Scientist: What makes this site chemically awkward for an antibody? The target is a DUF4258 domain-containing protein, and the face in question crowds arginines and lysines around greasy strand residues, with a helix alongside.

Colleague: A binder has to supply acids for the positive charges and nonpolar surface for the patches between them, without stranding either. All of what follows is computed, not measured: the structures are models, and each effect reported rests on a structure prediction model's score for the interface.

Scientist: Here are the sequences, with residues counted straight along each chain, not by an antibody numbering scheme.

Target: MRIQFSRHAEFQMKLRDVSKEIVRTVVRKSEKTTHRDDRTIVAQKKVRWHARDVLCRVIYKKIDKNTIRIITTYITTKIDKYSL
Starting VH and VL: VH: EVQLVESGGGLVQPGGSLRLSCAASGFSVEFYFMHWVRQAPGKGLEWVAVVLPIAEETNYADSVKGRFTISADTSKNTAYLQMNSLRAEDTAVYYCSRIDIDSDTGLDYWGQGTLVTVSS VL: DIQMTQSPSSLSASVGDRVTITCRASQDIKNDLAWYQQKPGKAPKLLIYSATTLQSGVPSRFSGSRSGTDFTLTISSLQPEDFATYYCQQDWQSPLGPTFGQGTKVEIK

The two are predicted to dock like this:
């Protein structure tokens, strides 16, 4: 599966110090996914970030069968808010 | 059918406050960059603020930073603009609009606008 | 900060004329430019995005082009409903910081 990064995602990742490796891990090894529709997905995983346990959430869009595009990503400490 | 409806405009004195609402239908605000754009009488368009609710991302024009706060309530599918410490130069029609979370498009739908008048 | 400069600020034209409006970016923004039409008392309407892509429902007499940092909106044969003000807008860095050109008013000659 090919992972593309939108210009907006790259900007937000730089601003938030979130590596492409973390984003790829969240997409490939997500602990939970939520679907907006059949093309837009929110994936999440607990990760170690700056020596803290945090939740990384990644919003991406299916481009085709083998390709996704990362739209944005963010880090939150509000882990319970997104747990089920 | 995509619709955006602004409300909350009116006459206010300098230093006063107003809260604008942008009620959306036909899409979920959660997955859109929700923008406020204003237009002073006889002037051009000026971008004011943006929120992306799913990622809790916001930004503001320098002219309004520290005075205006943009937010969204996804359960009501509504964006808000809280305007404090209002000045005469904030007098304008305020439009809300949207950009899909994939930023390849422009501001494709606009509301009809709500007038804010700041005067003594 | 990316500045968008429109020219001319206004023009007069007759129905049937070919009208050209130019927008220049202060730096390379690739194709991340949109064009809007606004009639008095109305909200703006998206015409073109990504420099050249026509928004659904927009007449084919409207077209956009790019040469480096110079962008052009062309109306091939001006119609009575095209008398309006036109704005360009960029979002190259992010949708969190778009900027508009100052506008071009198209008036009846």
């Amino acid at each position: 599966m090919r992972i593309q990064f939108s210009r907006h995602a790259e900007f937000q990742m730089k601003l938030r110090d979130v590596s492409k490796e973390i984003v790829r891990t969240v997409v490939r090894k997500s602990e939970k996914t939520t679907h907006r529709d059949d093309r837009t997905i929110v994936a999440q995983k607990k990760v170690r970030w700056h020596a803290r346990d945090v939740l990384c959430r990644v919003i991406y869009k299916k481009i085709d069968k083998n390709t996704i595009r990362i739209i944005t990503t963010y880090i939150t400490t509000k882990i319970d808010k997104y747990s089920l | 059918e995509v619709q955006l409806v602004e409300s909350g405009g009116g006459l206010v004195q300098p230093g006063g406050s107003l809260r604008l609402s942008c009620a959306a239908s036909g899409f979920s605000v959660e997955f859109y960059f929700m923008h406020w754009v204003r237009q002073a009488p006889g002037k051009g368009l000026e971008w004011v603020a943006v929120v992306l609710p799913i990622a809790e991302e916001t930004n503001y024009a320098d002219s309004v930073k520290g005075r205006f706060t943009i937010s969204a309530d996804t359960s009501k599918n509504t964006a808000y603009l809280q305007m404090n410490s209002l000045r005469a130069e904030d007098t304008a029609v305020y439009y809300c609009s949207r950009i899909d979370i994939d930023s390849d498009t422009g501001l494709d739908y606009w509301g009809q606008g709500t007038l804010v008048t700041v005067s003594s | 900060d990316i500045q968008m400069t429109q020219s001319p600020s206004s023009l007069s034209a007759s129905v049937g004329d070919r009208v050209t409006i130019t927008c220049r970016a202060s730096q390379d923004i690739k194709n991340d430019l949109a064009w809007y039409q606004q009639k008095p008392g109305k909200a703006p309407k998206l015409l073109i995005y990504s420099a050249t892509t026509l928004q659904s429902g927009v007449p084919s007499r409207f077209s956009g082009s790019r040469s480096g940092t110079d962008f052009t909106l062309t109306i091939s044969s001006l119609q009575p409903e095209d008398f309006a003000t036109y704005y360009c807008q960029q979002d190259w860095q992010s949708p969190l910081g778009p900027t508009f050109g100052q506008g071009t008013k198209v008036e009846i000659k």

Scientist: I start in the second VH loop. Ala55 makes a backbone hydrogen bond to target Arg16 and packs against target Tyr74. Does VH A55L disrupt the binder's association with the target?

Colleague: Yes, association is predicted to be disrupted, and by a large margin, so the starting design remains the incumbent. The model settles on no reliable placement for Leu55, so there are no new contacts to read. Leucine's extra bulk probably doesn't fit where alanine did.

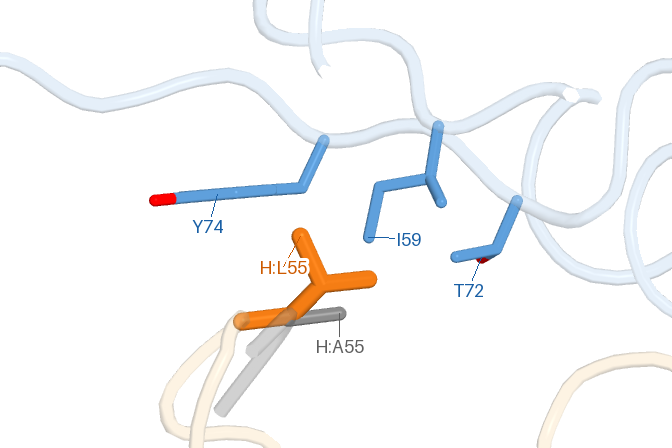
Close-up of VH A55L, with the old side chain in gray, the new one in orange, and target residues Ile59, Thr72 and Tyr74 in blue. Each close-up shows one of several predicted models, with close polar atoms joined by dashes; the text goes by what most predictions agree on, which may be fewer bonds.

Scientist: Next, VH A55N/E57Q. Ala55 is as before; Glu57, in the same loop, forms a salt bridge with target Arg16, hydrogen-bonds to His8 and Thr72, and packs on Gln12. I would like to ask, if you don't mind, whether this pair is bad news for the binding of the binder.

Colleague: Yes, the prediction is bad news, and the incumbent stays. Again the contacts can't be read with confidence. Glutamine lacks the charge that glutamate offers Arg16, which may contribute, but the two replacements can't be separated.

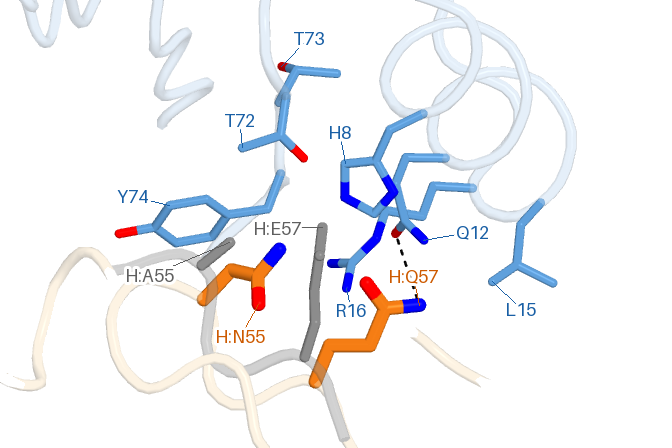
Close-up of VH A55N/E57Q, with target residues including His8, Gln12, Arg16, Thr72 and Tyr74.

Scientist: Over to the first VL loop, where Asp32 forms a salt bridge with target Arg7. Would the VL D32Y variant be a stronger or a weaker candidate for binding the target?

Colleague: Stronger, it seems, by the model's reckoning, and it becomes the incumbent. Tyr32 packs on Arg7 in place of the salt bridge. Elsewhere, VH Glu30 gains a salt bridge with target Arg36, while VH Ile54 and Ala55 lose contacts with Tyr74. A flat aromatic ring can lie well against an arginine, which may be part of the reason.

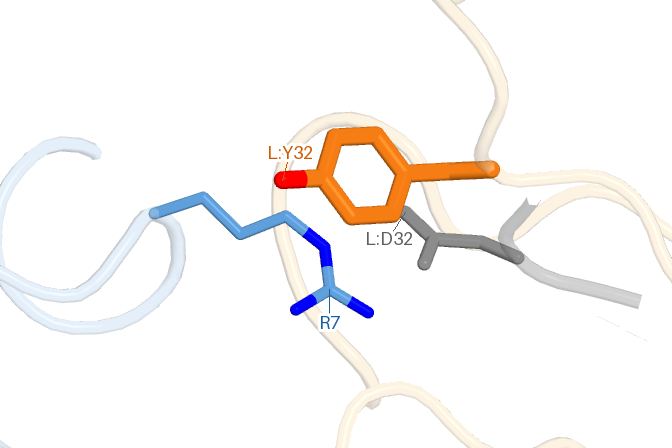
Close-up of VL D32Y beside target residue Arg7.

Scientist: Now VH F33Q/A55L. Phe33, in the first VH loop, packs on target His8; Ala55 now only grazes Ile59, Thr72 and Tyr74. Does the pair disrupt the association?

Colleague: Yes, the model expects a severe disruption, and the incumbent is kept. No trustworthy pose emerges for either new residue. Leu55 has already fared badly alone, so the pair says little about Gln33, though it does trade an aromatic ring for a polar chain.

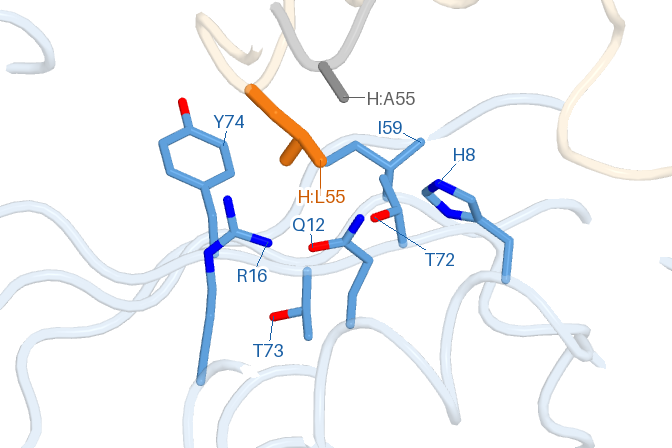
Close-up of VH A55L from the F33Q/A55L pair, with target residues including His8, Arg16, Ile59, Thr72 and Tyr74.

Scientist: In the third VH loop, Ile101 packs on target Lys61 and Ile71. Is VH I101F bad news for binding?

Colleague: No, it's good news as predicted, and Phe101 joins the incumbent. It packs on Thr40 and Ile71, no longer on Lys61. The likely reason is that a larger nonpolar side chain offers more surface to this patch.

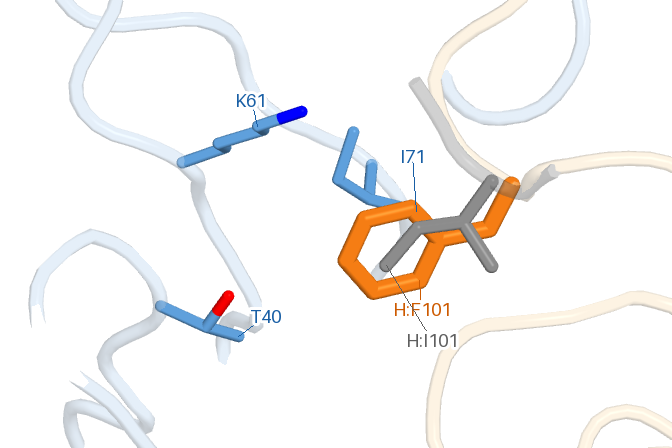
Close-up of VH I101F, with target residues Thr40, Lys61 and Ile71.

Scientist: Would VH E56Y/F101K be a stronger or a weaker candidate? Glu56, in the second loop, holds a salt bridge with target Lys81, and Phe101 has the contacts you just gave.

Colleague: Much weaker, it seems from the prediction, so the incumbent is unchanged. Neither new residue is placed reliably. The pair removes an acid facing a lysine and adds a positive charge near Lys61, both plausible faults, but their shares are unknown.

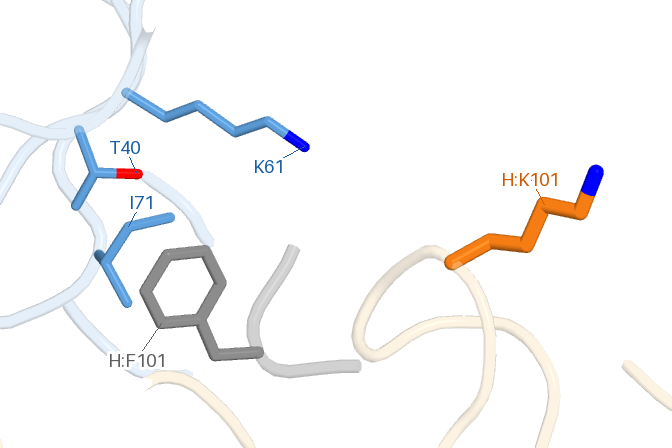
Close-up of VH F101K laid onto the earlier design's pose, with target residues Thr40, Lys61 and Ile71.

Scientist: VL Pro98, in the third VL loop, has no steady contact with the target. Does VL P98G disrupt association?

Colleague: Yes, association is predicted to be disrupted, plainly though not drastically, and proline stays. Gly98 has no steady contact either, so contacts don't explain the result. Glycine is more flexible than proline, so the loop may hold its shape less well.

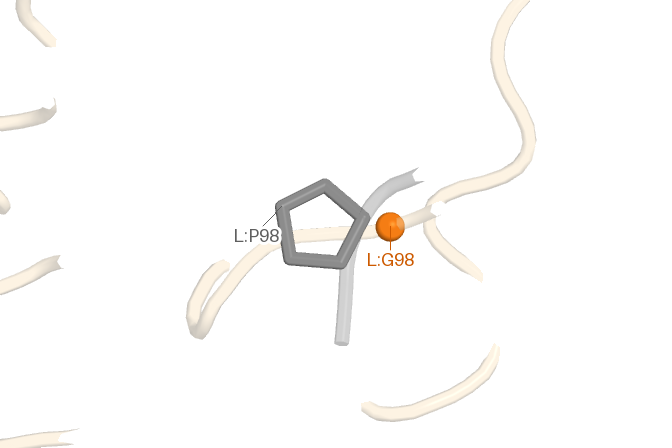
Close-up of VL P98G, with no target residue near enough to be drawn.

Scientist: Now one replacement in each chain, VH D100Y and VL W92Y. Asp100 has no steady target contact; Trp92 makes a backbone hydrogen bond to target Arg7. Is the combination bad news?

Colleague: No, good news according to the model, and both are carried forward. Tyr100 hydrogen-bonds to target Lys61, while Tyr92 keeps the backbone bond to Arg7. The new polar contact may account for the gain, but nothing here isolates it.

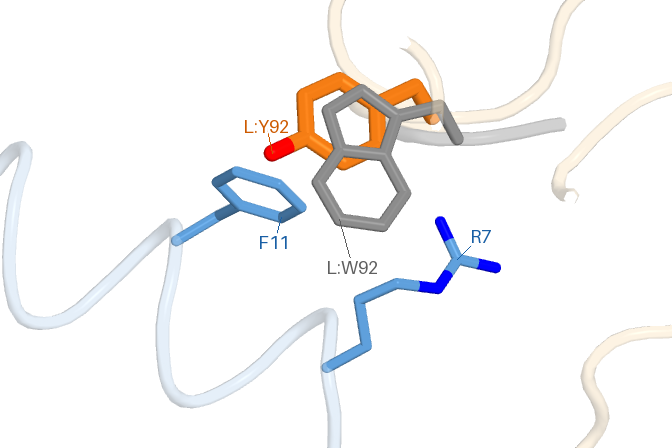
Close-up of VL W92Y, from the pair with VH D100Y, with target residues Arg7 and Phe11.

Scientist: Take VL Tyr92 further, to leucine. It holds Arg7 through its backbone. Would the VL Y92L variant be stronger or weaker?

Colleague: Neither; it seems equivalent in the prediction, and the incumbent keeps Tyr92. Leu92 makes the same backbone hydrogen bond, and VH Glu57 adds packing on Arg16. Since the bond doesn't come from the side chain, the swap may matter little.

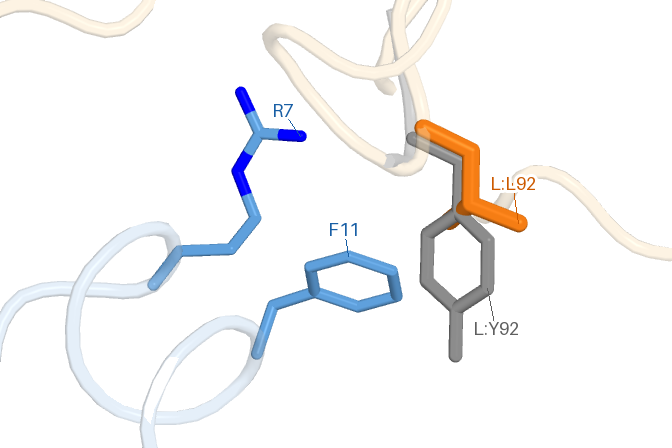
Close-up of VL Y92L, with target residues Arg7 and Phe11.

Scientist: VH Asp102, in the third loop, forms salt bridges with target Lys61 and Arg69 and packs on both, and on Ile71. Does VH D102E, which keeps the charge, disrupt association?

Colleague: Yes, the predicted disruption is large, and aspartate stays. Glu102 retains both salt bridges but packs only on Lys61, even as VL Ser94 gains a hydrogen bond to His8. The longer side chain probably fits this spot less well.

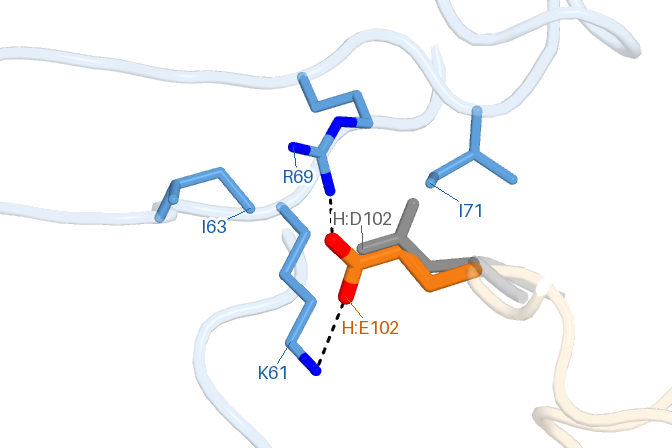
Close-up of VH D102E, with target residues Lys61, Ile63, Arg69 and Ile71.

Scientist: VL Pro95 packs on target His8. Is VL P95H bad news for binding?

Colleague: Neither good nor bad, the model suggests, so the incumbent stands. His95 merely skims Arg7, but neighboring Ser94 picks up a hydrogen bond to His8, which may make up for the lost packing.

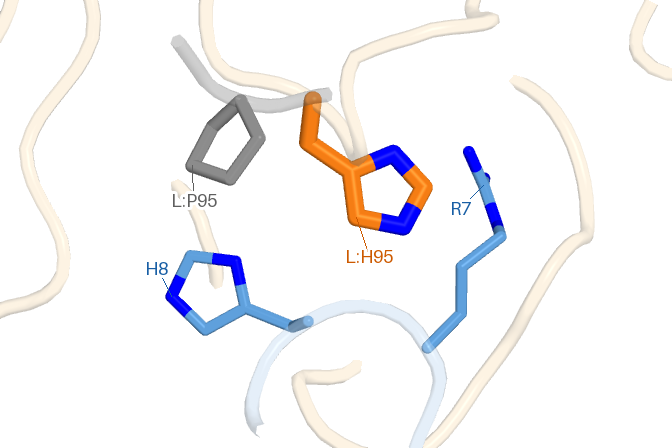
Close-up of VL P95H, with target residues Arg7 and His8.

Scientist: VL Gln93, in the same loop, packs on target Phe11. Would VL Q93E be a stronger or a weaker candidate?

Colleague: Weaker, it seems, by prediction, and glutamine is retained. Glu93 still packs on Phe11, but VH Ile54 loses its packing on Arg36. The contacts explain this only partly; the added negative charge finds no partner among them.

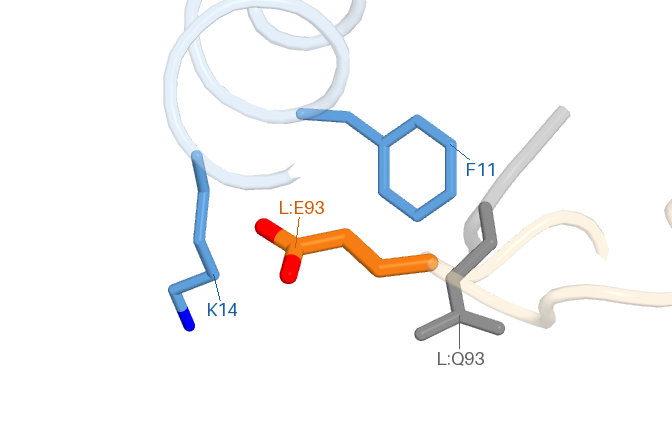
Close-up of VL Q93E, with target residues Phe11 and Lys14.

Scientist: Now VH I54V/F101H. Ile54 packs on target Arg36 and Ile59, and Phe101 on Thr40 and Ile71. Does the pair disrupt association?

Colleague: Yes, very much so in the model, and the incumbent holds. Val54 keeps Ile59 and gains a backbone hydrogen bond to Tyr74, but loses Arg36. His101 has only marginal contact with Lys61 and Ile71, and Tyr100 drops its bond to Lys61. Both replacements trim nonpolar surface, a likely cause that can't be divided between them.

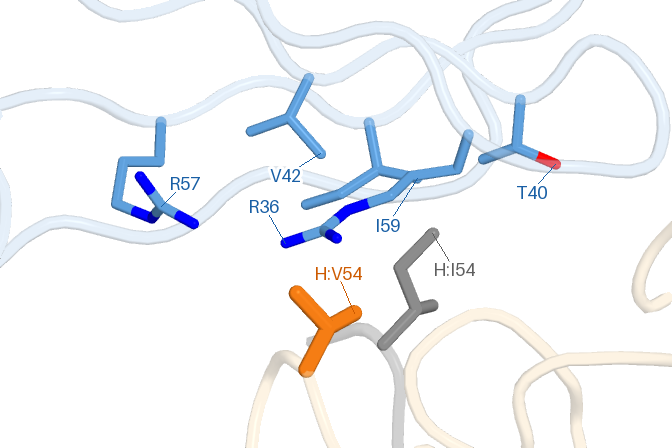
Close-up of VH I54V, from the pair with F101H, with target residues including Arg36, Val42 and Ile59.

Scientist: VL Y92W/S94Q changes two residues of the third VL loop: Tyr92, with its backbone bond to Arg7, and Ser94, lightly touching Arg7 and His8. Is that bad news?

Colleague: Neither good nor bad, as computed, so nothing is carried forward. Trp92 keeps the backbone bond and adds packing on Arg7; Gln94 makes only slight contact with Arg7. The changes are small, in line with the flat result.

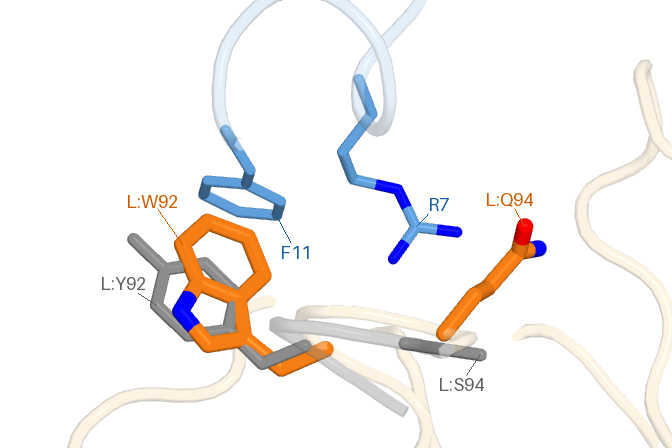
Close-up of VL Y92W/S94Q, with target residues Arg7 and Phe11.

Scientist: Consider VL Y32R/Y92H. Tyr32 packs on target Arg7, and Tyr92 bonds to it through its backbone. Would this candidate be stronger or weaker?

Colleague: Stronger, it seems, on the model's evidence, and both replacements enter the incumbent. Arg32 still packs on Arg7 despite the like charges, and His92 keeps the backbone bond. VL Asp91 gains a salt bridge with Arg7, which may offset the repulsion, but the contacts don't settle which replacement helps.

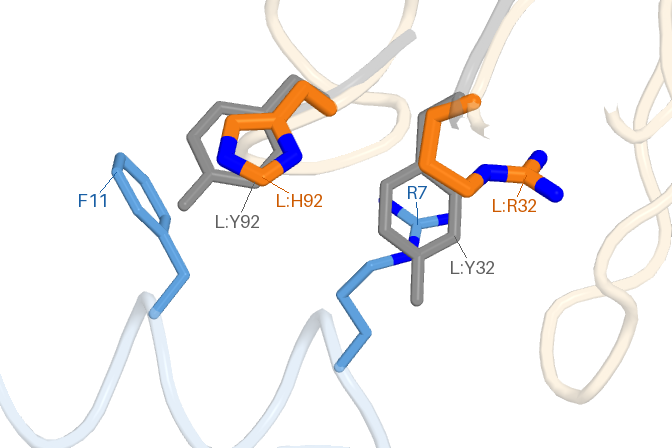
Close-up of VL Y32R/Y92H, with target residues Arg7 and Phe11.

Scientist: What of VH F31L with VL R32M? Phe31, in the first VH loop, packs on target Arg36, Asp37 and Thr40; Arg32 packs on Arg7. Is association disrupted?

Colleague: Yes, a large disruption is predicted, and the incumbent is unchanged. Leu31 only brushes Asp37 and Thr40, and Met32 still packs on Arg7. VH Glu57 and VL Ser94 gain contacts, but VL Gln93 loses Phe11. Losing the aromatic ring beside Arg36 is a plausible cause, though the pair leaves it unproven.

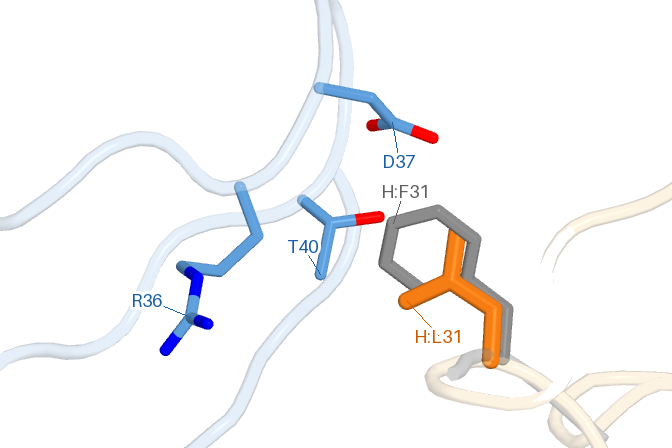
Close-up of VH F31L, from the pair with VL R32M, with target residues Arg36, Asp37 and Thr40.

Scientist: Which design stands at the end?

Colleague: The incumbent carrying VH D100Y/I101F and VL D32R/W92H. It is predicted to be far better than the start, with a confidently modelled interface.

Final VH and VL: VH: EVQLVESGGGLVQPGGSLRLSCAASGFSVEFYFMHWVRQAPGKGLEWVAVVLPIAEETNYADSVKGRFTISADTSKNTAYLQMNSLRAEDTAVYYCSRIYFDSDTGLDYWGQGTLVTVSS VL: DIQMTQSPSSLSASVGDRVTITCRASQDIKNRLAWYQQKPGKAPKLLIYSATTLQSGVPSRFSGSRSGTDFTLTISSLQPEDFATYYCQQDHQSPLGPTFGQGTKVEIK

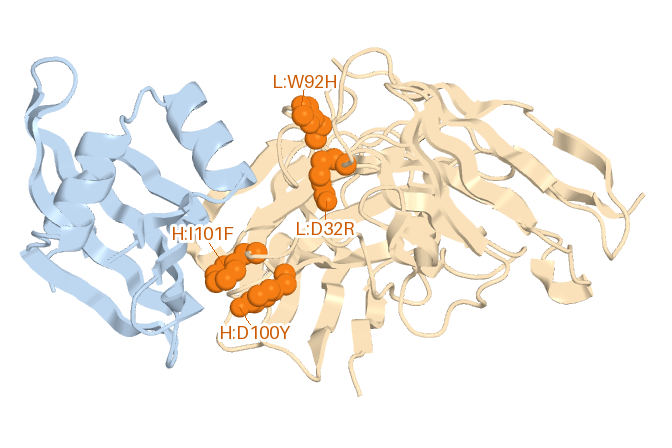
The whole final complex, target in pale blue and binder in pale orange, with side chains that differ from the start as orange spheres.

Scientist: So what does this target want from a binder?

Colleague: The predictions favor acids matched to its basic residues. VH Asp102 serves Lys61 and Arg69, and even glutamate is a poor substitute. VH Glu56 and Glu57 face Lys81 and Arg16; replacing them looks unwise, though each was changed only alongside another residue.

Scientist: And the nonpolar side?

Colleague: A large aromatic suits VH 101, against Thr40 and Ile71: phenylalanine beats isoleucine on its own, while lysine and histidine fail in pairs. VH Phe31 and Ile54 look worth keeping, with the same caution about pairs. VH 55 should stay small, since leucine fails there alone.

Scientist: What about VL?

Colleague: Position 92 tolerates several side chains, because its backbone makes the bond to Arg7. At 32, tyrosine improves on aspartate, and arginine arrives in a winning pair, so an acid opposite Arg7 isn't essential there. Avoid a new charge at 93 and glycine at 98. Whether any of this holds for real binding remains to be tested.